# Reading a minibinder interface against a plasmid stabilization protein

The starting design is a 75-residue helical minibinder with no reliably predicted position on its target, a plasmid stabilization system protein from Gammaproteobacteria.

Target sequence: MEKQVTFEYTLTVKLCIDTIAGFLRRVDVEPRPVIADILTEFERTVGQFPLGCQICPELLKIGCARYREFNHAEGYRVLYSVDGTLVTAHAVLSHRQDIQQLLFKRLIMV

Starting binder sequence: SPTFDLSEFAKLWYKEDIEAIKALIPQLPPEQQGKYYEMLEAASEAAKKADAKKTAALLAEAEKEVIELIKKQNQ

Here is the predicted structure of the unmutated complex.
């Protein structure tokens, strides 16, 4: 039985994307196509197989199996969770960010 | 915590970009401004439809052209 997957995005994803865009602009790379490709490929891949991506290894290591990661070709990751047919994107990680640091800042600031 | 679908998220993300470029347009001579207001409106419409590639292309083009025109005016 095939069910329609729906996607939601948090404000943390916007903050992550703003940070990635700032870095790309500083190295003279236009960020908008990069970010558009990340989100387009995320929805295409995860929409077909919401449970197909691995559970985030860094989080699994500390006992949290709630989050999966979609790995984009340029080394970006989208951290997401699945609840039935609802996929929620929680963060976008670049190769410059430690996932533990991001979660620590989020937990302190929230 | 609030969440957004892709269309709402695109509007949230591109809104700041659109406003930043729009703030630059008045620095151009009035006869050049209309083109860029039209490009920004087209980008806004593309964002409403979650057409991320079209939105990105229009914003990148508008930003590049406006900045280059302002640079020419100053030197």
């Amino acid at each position: 039985m095939e069910k329609q997957v729906t996607f939601e995005y948090t404000l943390t994803v916007k903050l992550c994307i703003d940070t990635i865009a700032g870095f790309l602009r500083r190295v003279d790379v236009e960020p908008r196509p990069v970010i558009a490709d990340i989100l387009t490929e995320f929805e295409r891949t995860v929409g077909q197989f919401p449970l197909g991506c691995q559970i985030c290894p860094e989080l699994l290591k500390i006992g949290c199996a709630r989050y999966r990661e979609f790995n984009h070709a340029e080394g970006y990751r989208v951290l997401y969770s699945v609840d039935g047919t609802l996929v929620t994107a929680h963060a976008v990680l670049s190769h410059r960010q430690d996932i533990q640091q991001l979660l620590f800042k989020r937990l302190i600031m929230v | 915590s609030p969440t957004f679908d892709l269309s709402e998220f695109a509007k949230l993300w591109y809104k700041e970009d659109i406003e930043a470029i729009k703030a630059l347009i008045p620095q151009l001579p009035p006869e050049q401004q209309g083109k860029y207001y039209e490009m920004l409106e087209a980008a806004s419409e593309a964002a409403k439809k979650a057409d991320a590639k079209k939105t990105a292309a229009l914003l990148a083009e508008a930003e590049k052209e406006v900045i280059e025109l302002i640079k020419k005016q100053n030197q």

Every structure and verdict here comes from computed predictions of the interface, not from measurement. Each candidate is built on the current lead, initially the starting design, and compared with it. Residues belong to the binder unless marked as the target's.

## 1. T3V+E38K

T3V+E38K is expected to reduce affinity. A loop position loses its hydroxyl and a helix 2 position reverses its charge. Neither design docks convincingly, so contacts cannot explain the difference.

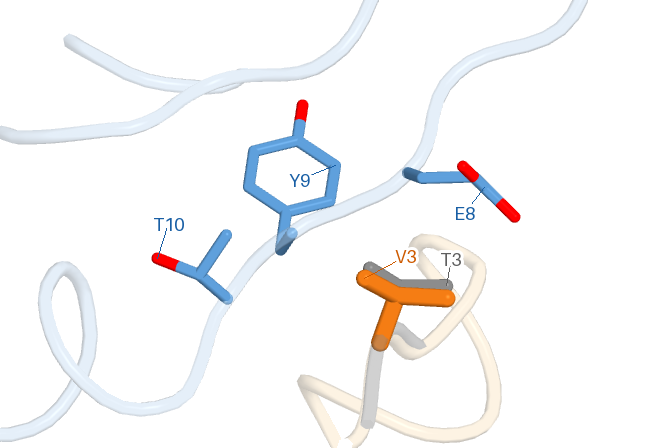
T3V near target E8, Y9 and T10, with the old side chain gray, the new one orange and target residues blue. In every panel, a dashed line is a polar contact in that particular model; the discussion ignores those that don't recur across predictions.

## 2. T3M+F9D

T3M+F9D is a poorer predicted binder. The loop gains a flexible methionine, while helix 1 trades an aromatic ring for a carboxylate. Losing hydrophobic surface may matter, but the binder's placement remains too uncertain to tell.

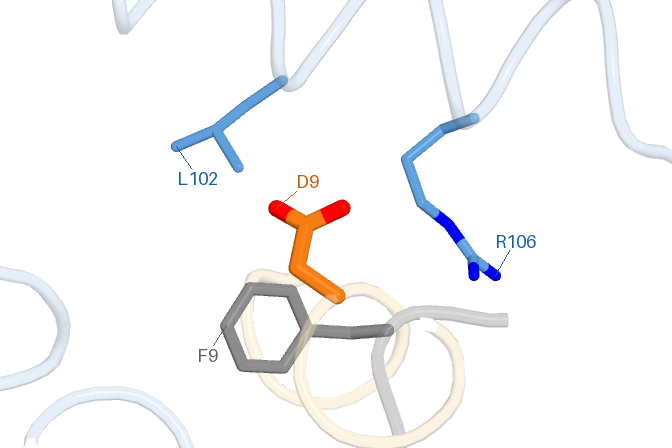
F9D near target L102 and R106, with the old binder laid onto the new pose.

## 3. A10L+E38K

A10L+E38K brings a large predicted gain and becomes the current lead. The binder now adopts a defined position, where L10 on helix 1 grazes target L39 and K38 makes no consistent contact. E38K also appeared in the unsuccessful first candidate, which points toward leucine without isolating it. So light a contact hardly explains the gain, though the larger hydrophobic side chain might help seat helix 1.

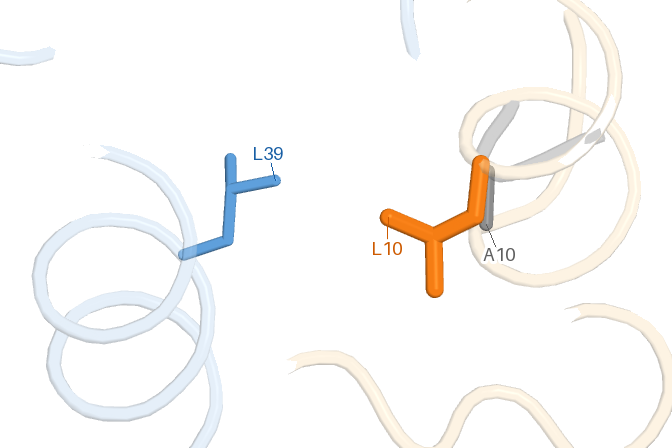
A10L beside target L39.

## 4. D5S+L59V

D5S+L59V is expected to enhance affinity, and both changes join A10L+E38K in the current lead. In the loop, S5 keeps the aspartate's faint contacts with target F7 and Y9 but not with target E8, possibly easing repulsion between acids. On helix 3, V59 rests against target R32 as leucine did. Elsewhere, K53 gains packing with target D37, while D17 loses a salt bridge to target R25.

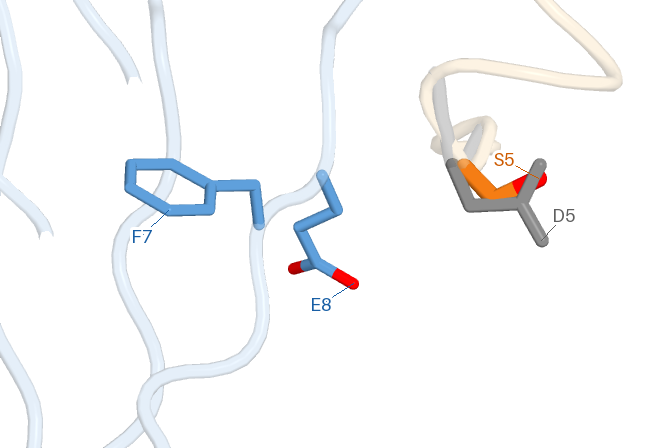
D5S beside target F7 and E8.

## 5. D17L+A52V

D17L+A52V is far inferior by the score, and the binder no longer docks reliably. Leucine cannot replace the salt bridge from D17 to target R32, and valine may crowd the spot where A52 meets target A36. Either could be responsible.

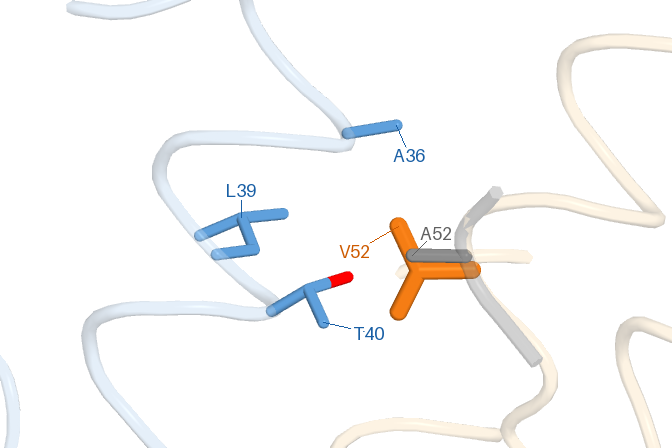
A52V with target A36, L39 and T40.

## 6. F4V+F9T

F4V+F9T produces a large predicted loss. V4 keeps the backbone hydrogen bond to target Y9, which needs no particular side chain, but loses the packing on target L11. F9 lies against target Y9, V13, K14, I17 and L39, whereas threonine only brushes target Y9. Removing both rings probably leaves hydrophobic surface uncovered, despite new contacts from T3 and L6.

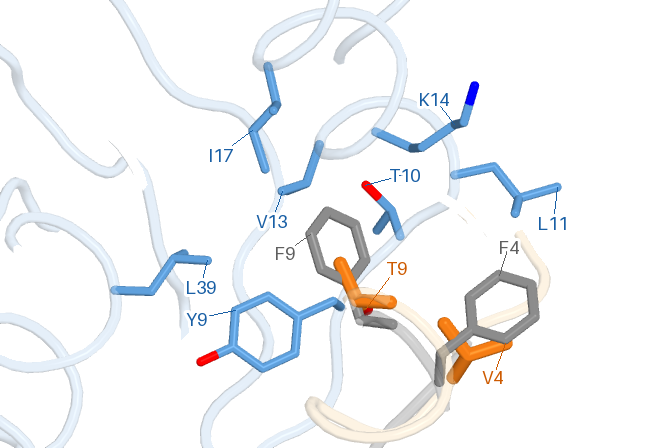
F4V and F9T with target Y9, L11, V13, K14, I17 and L39.

## 7. Y14R+A56I

Y14R+A56I is expected to hurt badly. Y14 and A56 both lie against target R32 in the current lead, and the candidate has no dependable pose. Placing one arginine beside another may cause repulsion, while isoleucine may overfill the space alanine occupies.

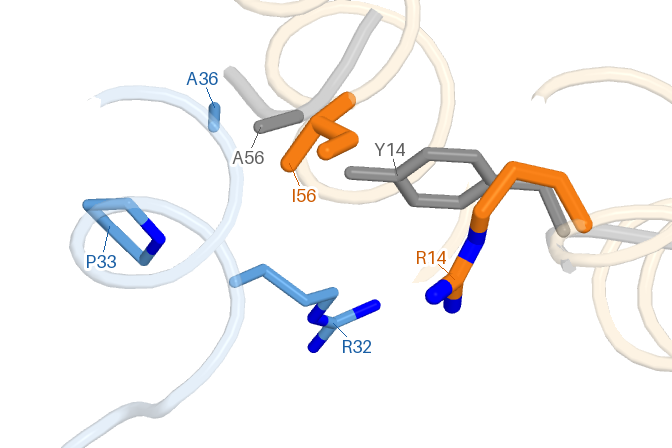
Y14R and A56I with target R32, P33 and A36.

## 8. S5V+Y14Q

S5V+Y14Q is a much poorer predicted binder, and its placement is uncertain. S5 only skims target F7 and Y9, while Y14 offers target R32 an aromatic side chain, a good partner for arginine. Losing that ring is a plausible cause, although valine could also disturb the loop.

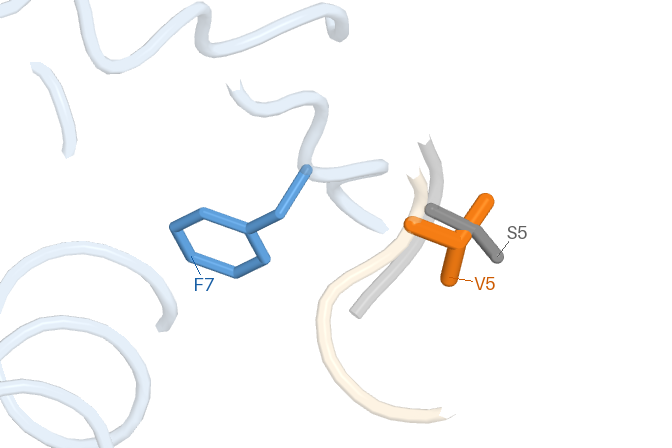
S5V beside target F7.

## 9. F9Y+A60F

F9Y+A60F is expected to reduce affinity sharply. The new tyrosine retains contact with target K14, I17 and L39 but loses target Y9 and V13, suggesting that its hydroxyl fits this largely nonpolar patch poorly. F60 keeps alanine's contact with target E30 and also reaches target R32, although added bulk there need not be favorable.

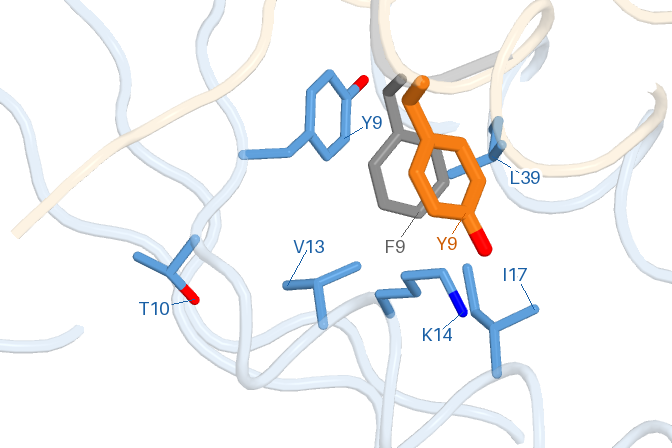
F9Y among target Y9, V13, K14, I17 and L39.

## 10. F4W+W13D

F4W+W13D is inferior by the score. W4 preserves the phenylalanine's contacts and adds target T10. On helix 1, W13 covers target K14, I17, R32 and I35 and hydrogen-bonds to target D18. Aspartate exchanges all this for a salt bridge to target K14, while sitting close to the negative target D18. That repulsion may offset the new pairing.

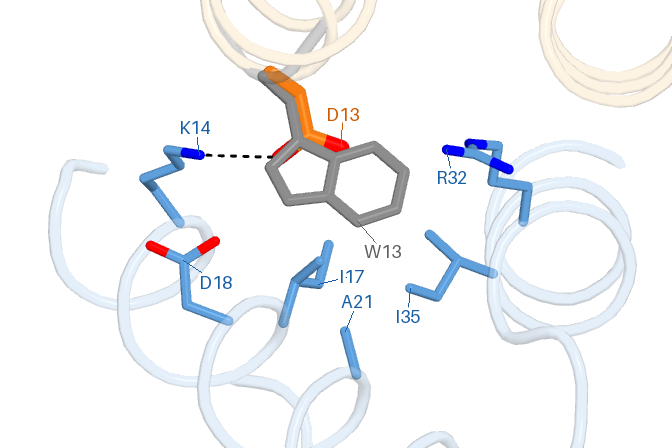
W13D with target K14, I17, D18, R32 and I35.

## 11. L6R+A56V

With L6R+A56V, the predicted loss is large and no clear docking position remains. L6 normally nestles against target Y9 and E43, and A56 against target R32. Arginine could in principle pair with target E43, but may fit less well than leucine. Branched valine may also crowd the helix 3 contact.

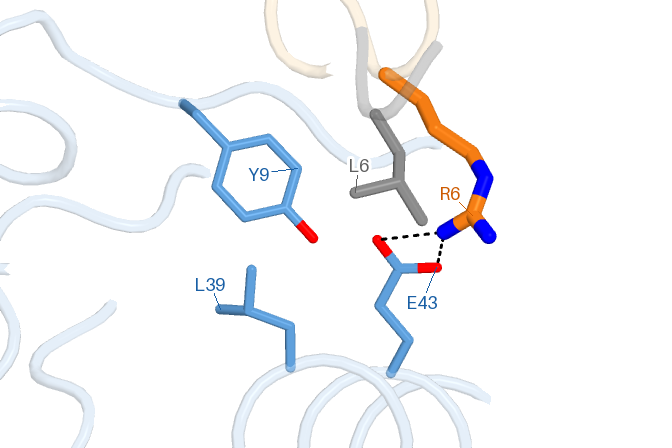
L6R with target Y9, L39 and E43.

## 12. L12Y+A56I

L12Y+A56I is expected to hurt substantially. Y12 gives up the leucine's contact with target K14. I56 still meets target R32 and adds target A36, but L6 and F9 both leave target Y9, and F9 also leaves target V13. Extra bulk on helix 3 may be shifting helix 1, at a cost that new loop contacts do not repay.

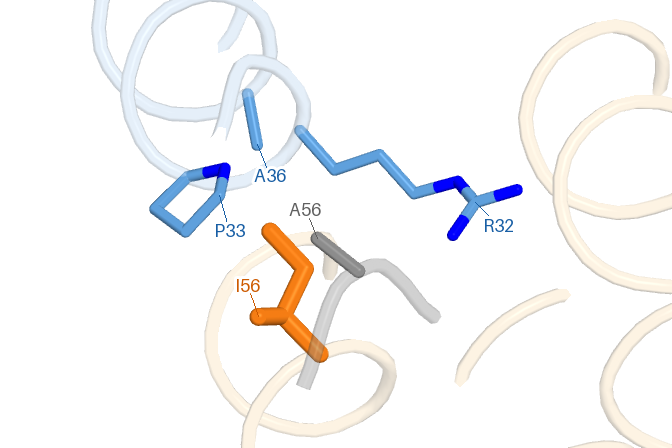
A56I with target R32, P33 and A36.

## 13. F4V+V59E

F4V+V59E makes a far poorer predicted binder, with no trustworthy pose. F4V again removes the ring that covers target L11. Glutamate might seem a natural partner for target R32, but it replaces the nonpolar contact of V59 and adds charge one turn from E63. The two effects cannot be separated here.

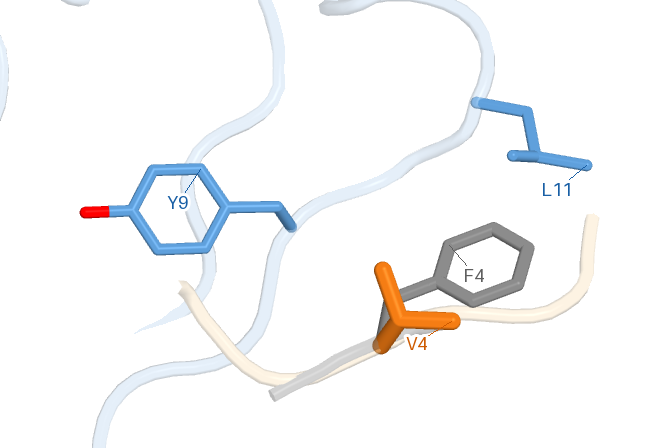
F4V beside target Y9 and L11.

## 14. L12G+E63V

For L12G+E63V, affinity is expected to fall steeply. Glycine loses the packing on target K14 and may loosen helix 1. V63 removes a like-charge approach to target E30, but also reduces a salt bridge with target R32 to a glancing touch. The bridge may be worth more than the repulsion costs.

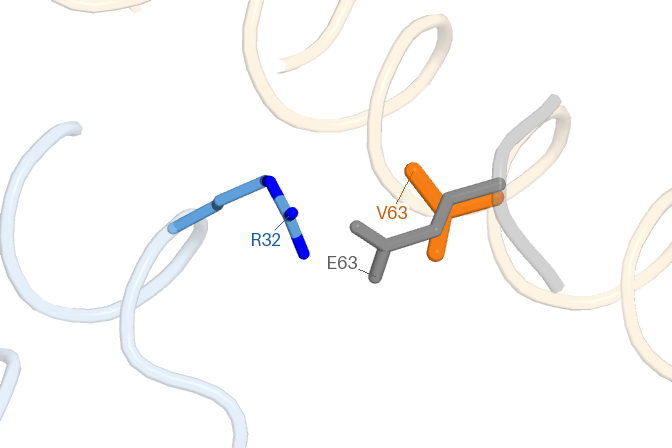
E63V beside target R32.

## 15. W13V+D17Q

W13V+D17Q is about level by the score, so the current lead stays. Valine replaces the tryptophan's broad packing and hydrogen bond with a faint touch on target K14. Q17 hydrogen-bonds to target R32 in place of the salt bridge, and A60 gains contact with that arginine. The contacts do not readily explain this tolerance, which warns that a residue with many neighbors can still be replaceable.

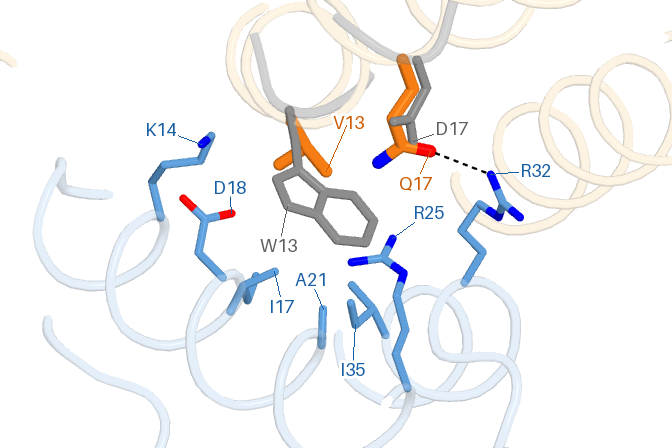
W13V and D17Q with target K14, I17, D18, R25, R32 and I35.

## 16. E16S+V59L

E16S+V59L gives a predicted loss. Position 16 has no lasting target contact with either side chain, while the restored L59 meets target R32 more lightly than valine does. Together with candidate 4, this suggests a preference for valine, although serine could also weaken helix 1.

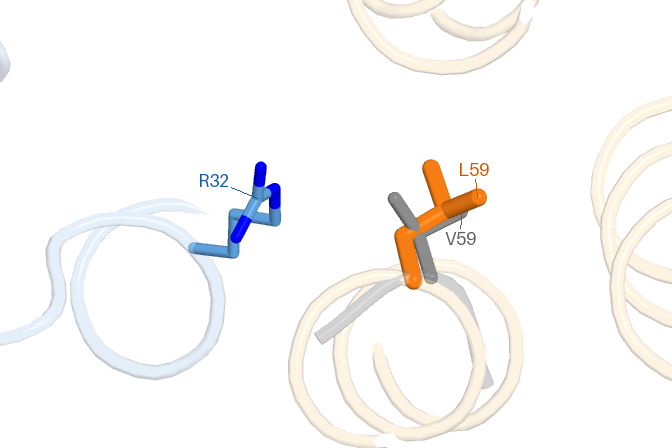
V59L beside target R32.

## 17. L6E+F9W

L6E+F9W is expected to reduce affinity greatly, and the binder's position becomes unresolved. Glutamate puts a negative charge where leucine lay against target Y9 and the acidic target E43. Tryptophan may be too large for the site F9 fills around target V13, I17 and L39.

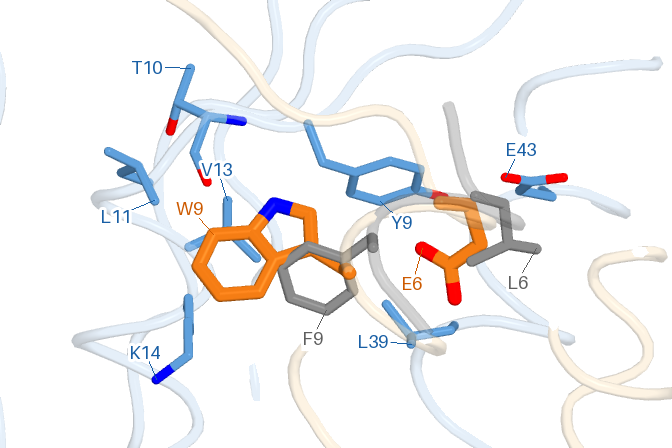
L6E and F9W near target Y9, V13, K14, L39 and E43, with the candidate laid onto the earlier design's pose.

## 18. F9Y+L10Y

By the score, F9Y+L10Y is far inferior. Tyrosine at position 9 keeps only target K14 and I17, and Y10 leans on target A36 where leucine grazed target L39. Although the loop gains contacts, L12 loses target K14, and W13 loses target I17 and its hydrogen bond to target D18. The two tyrosines appear to unseat helix 1.

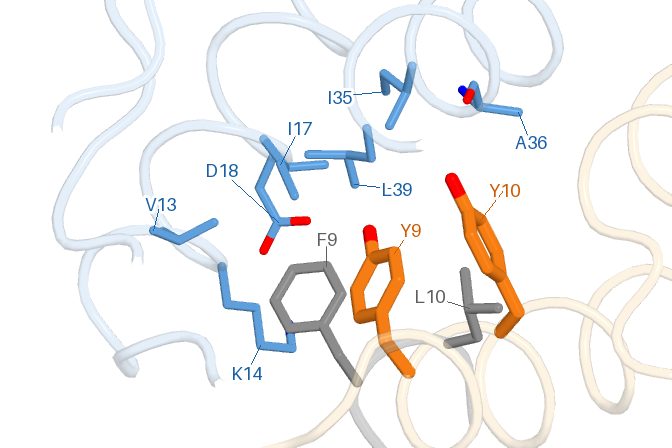
F9Y and L10Y with target V13, K14, I17, D18, A36 and L39.

## What the target wants from a binder

The best design overall is candidate 4, which carries D5S+A10L+E38K+L59V. It is a far better predicted binder than the start and has a confidently modelled interface.

Final binder sequence: SPTFSLSEFLKLWYKEDIEAIKALIPQLPPEQQGKYYKMLEAASEAAKKADAKKTAALVAEAEKEVIELIKKQNQ

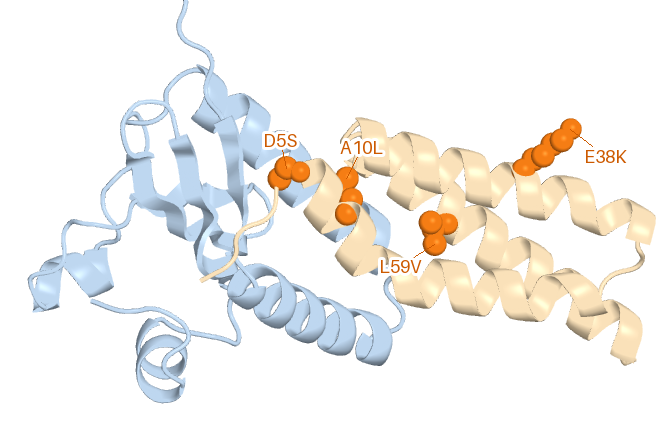
The whole final complex, with the target pale blue, the binder pale orange and side chains that differ from the start as orange spheres.

Because the changes come in pairs, preferences at single positions are inferences. The predictions favor a closely fitted hydrophobic anchor: phenylalanine at position 9 against target Y9, V13, K14, I17 and L39, supported by leucines at 6, 10 and 12. In the preceding loop, they favor F4, which covers target L11 and forms a backbone hydrogen bond to target Y9, followed by a small, neutral S5.

They also favor surrounding target R32 with an aromatic Y14, a small A56, a compact nonpolar V59 and polar partners at 17 and 63. D17 and E63 supply salt bridges, although glutamine at 17 is tolerated together with valine at 13. Nearby, A52 fits against target A36 and K53 pairs with target D37.

The predictions disfavor smaller, larger or more polar replacements for F9, valine at 4, charge at 6 or 59, loss of the ring at 14, and added bulk at 52 or 56. They also argue against introducing an acid beside target D18. Throughout, they reward side chains that fit the available space more than side chains that simply reach additional neighbors.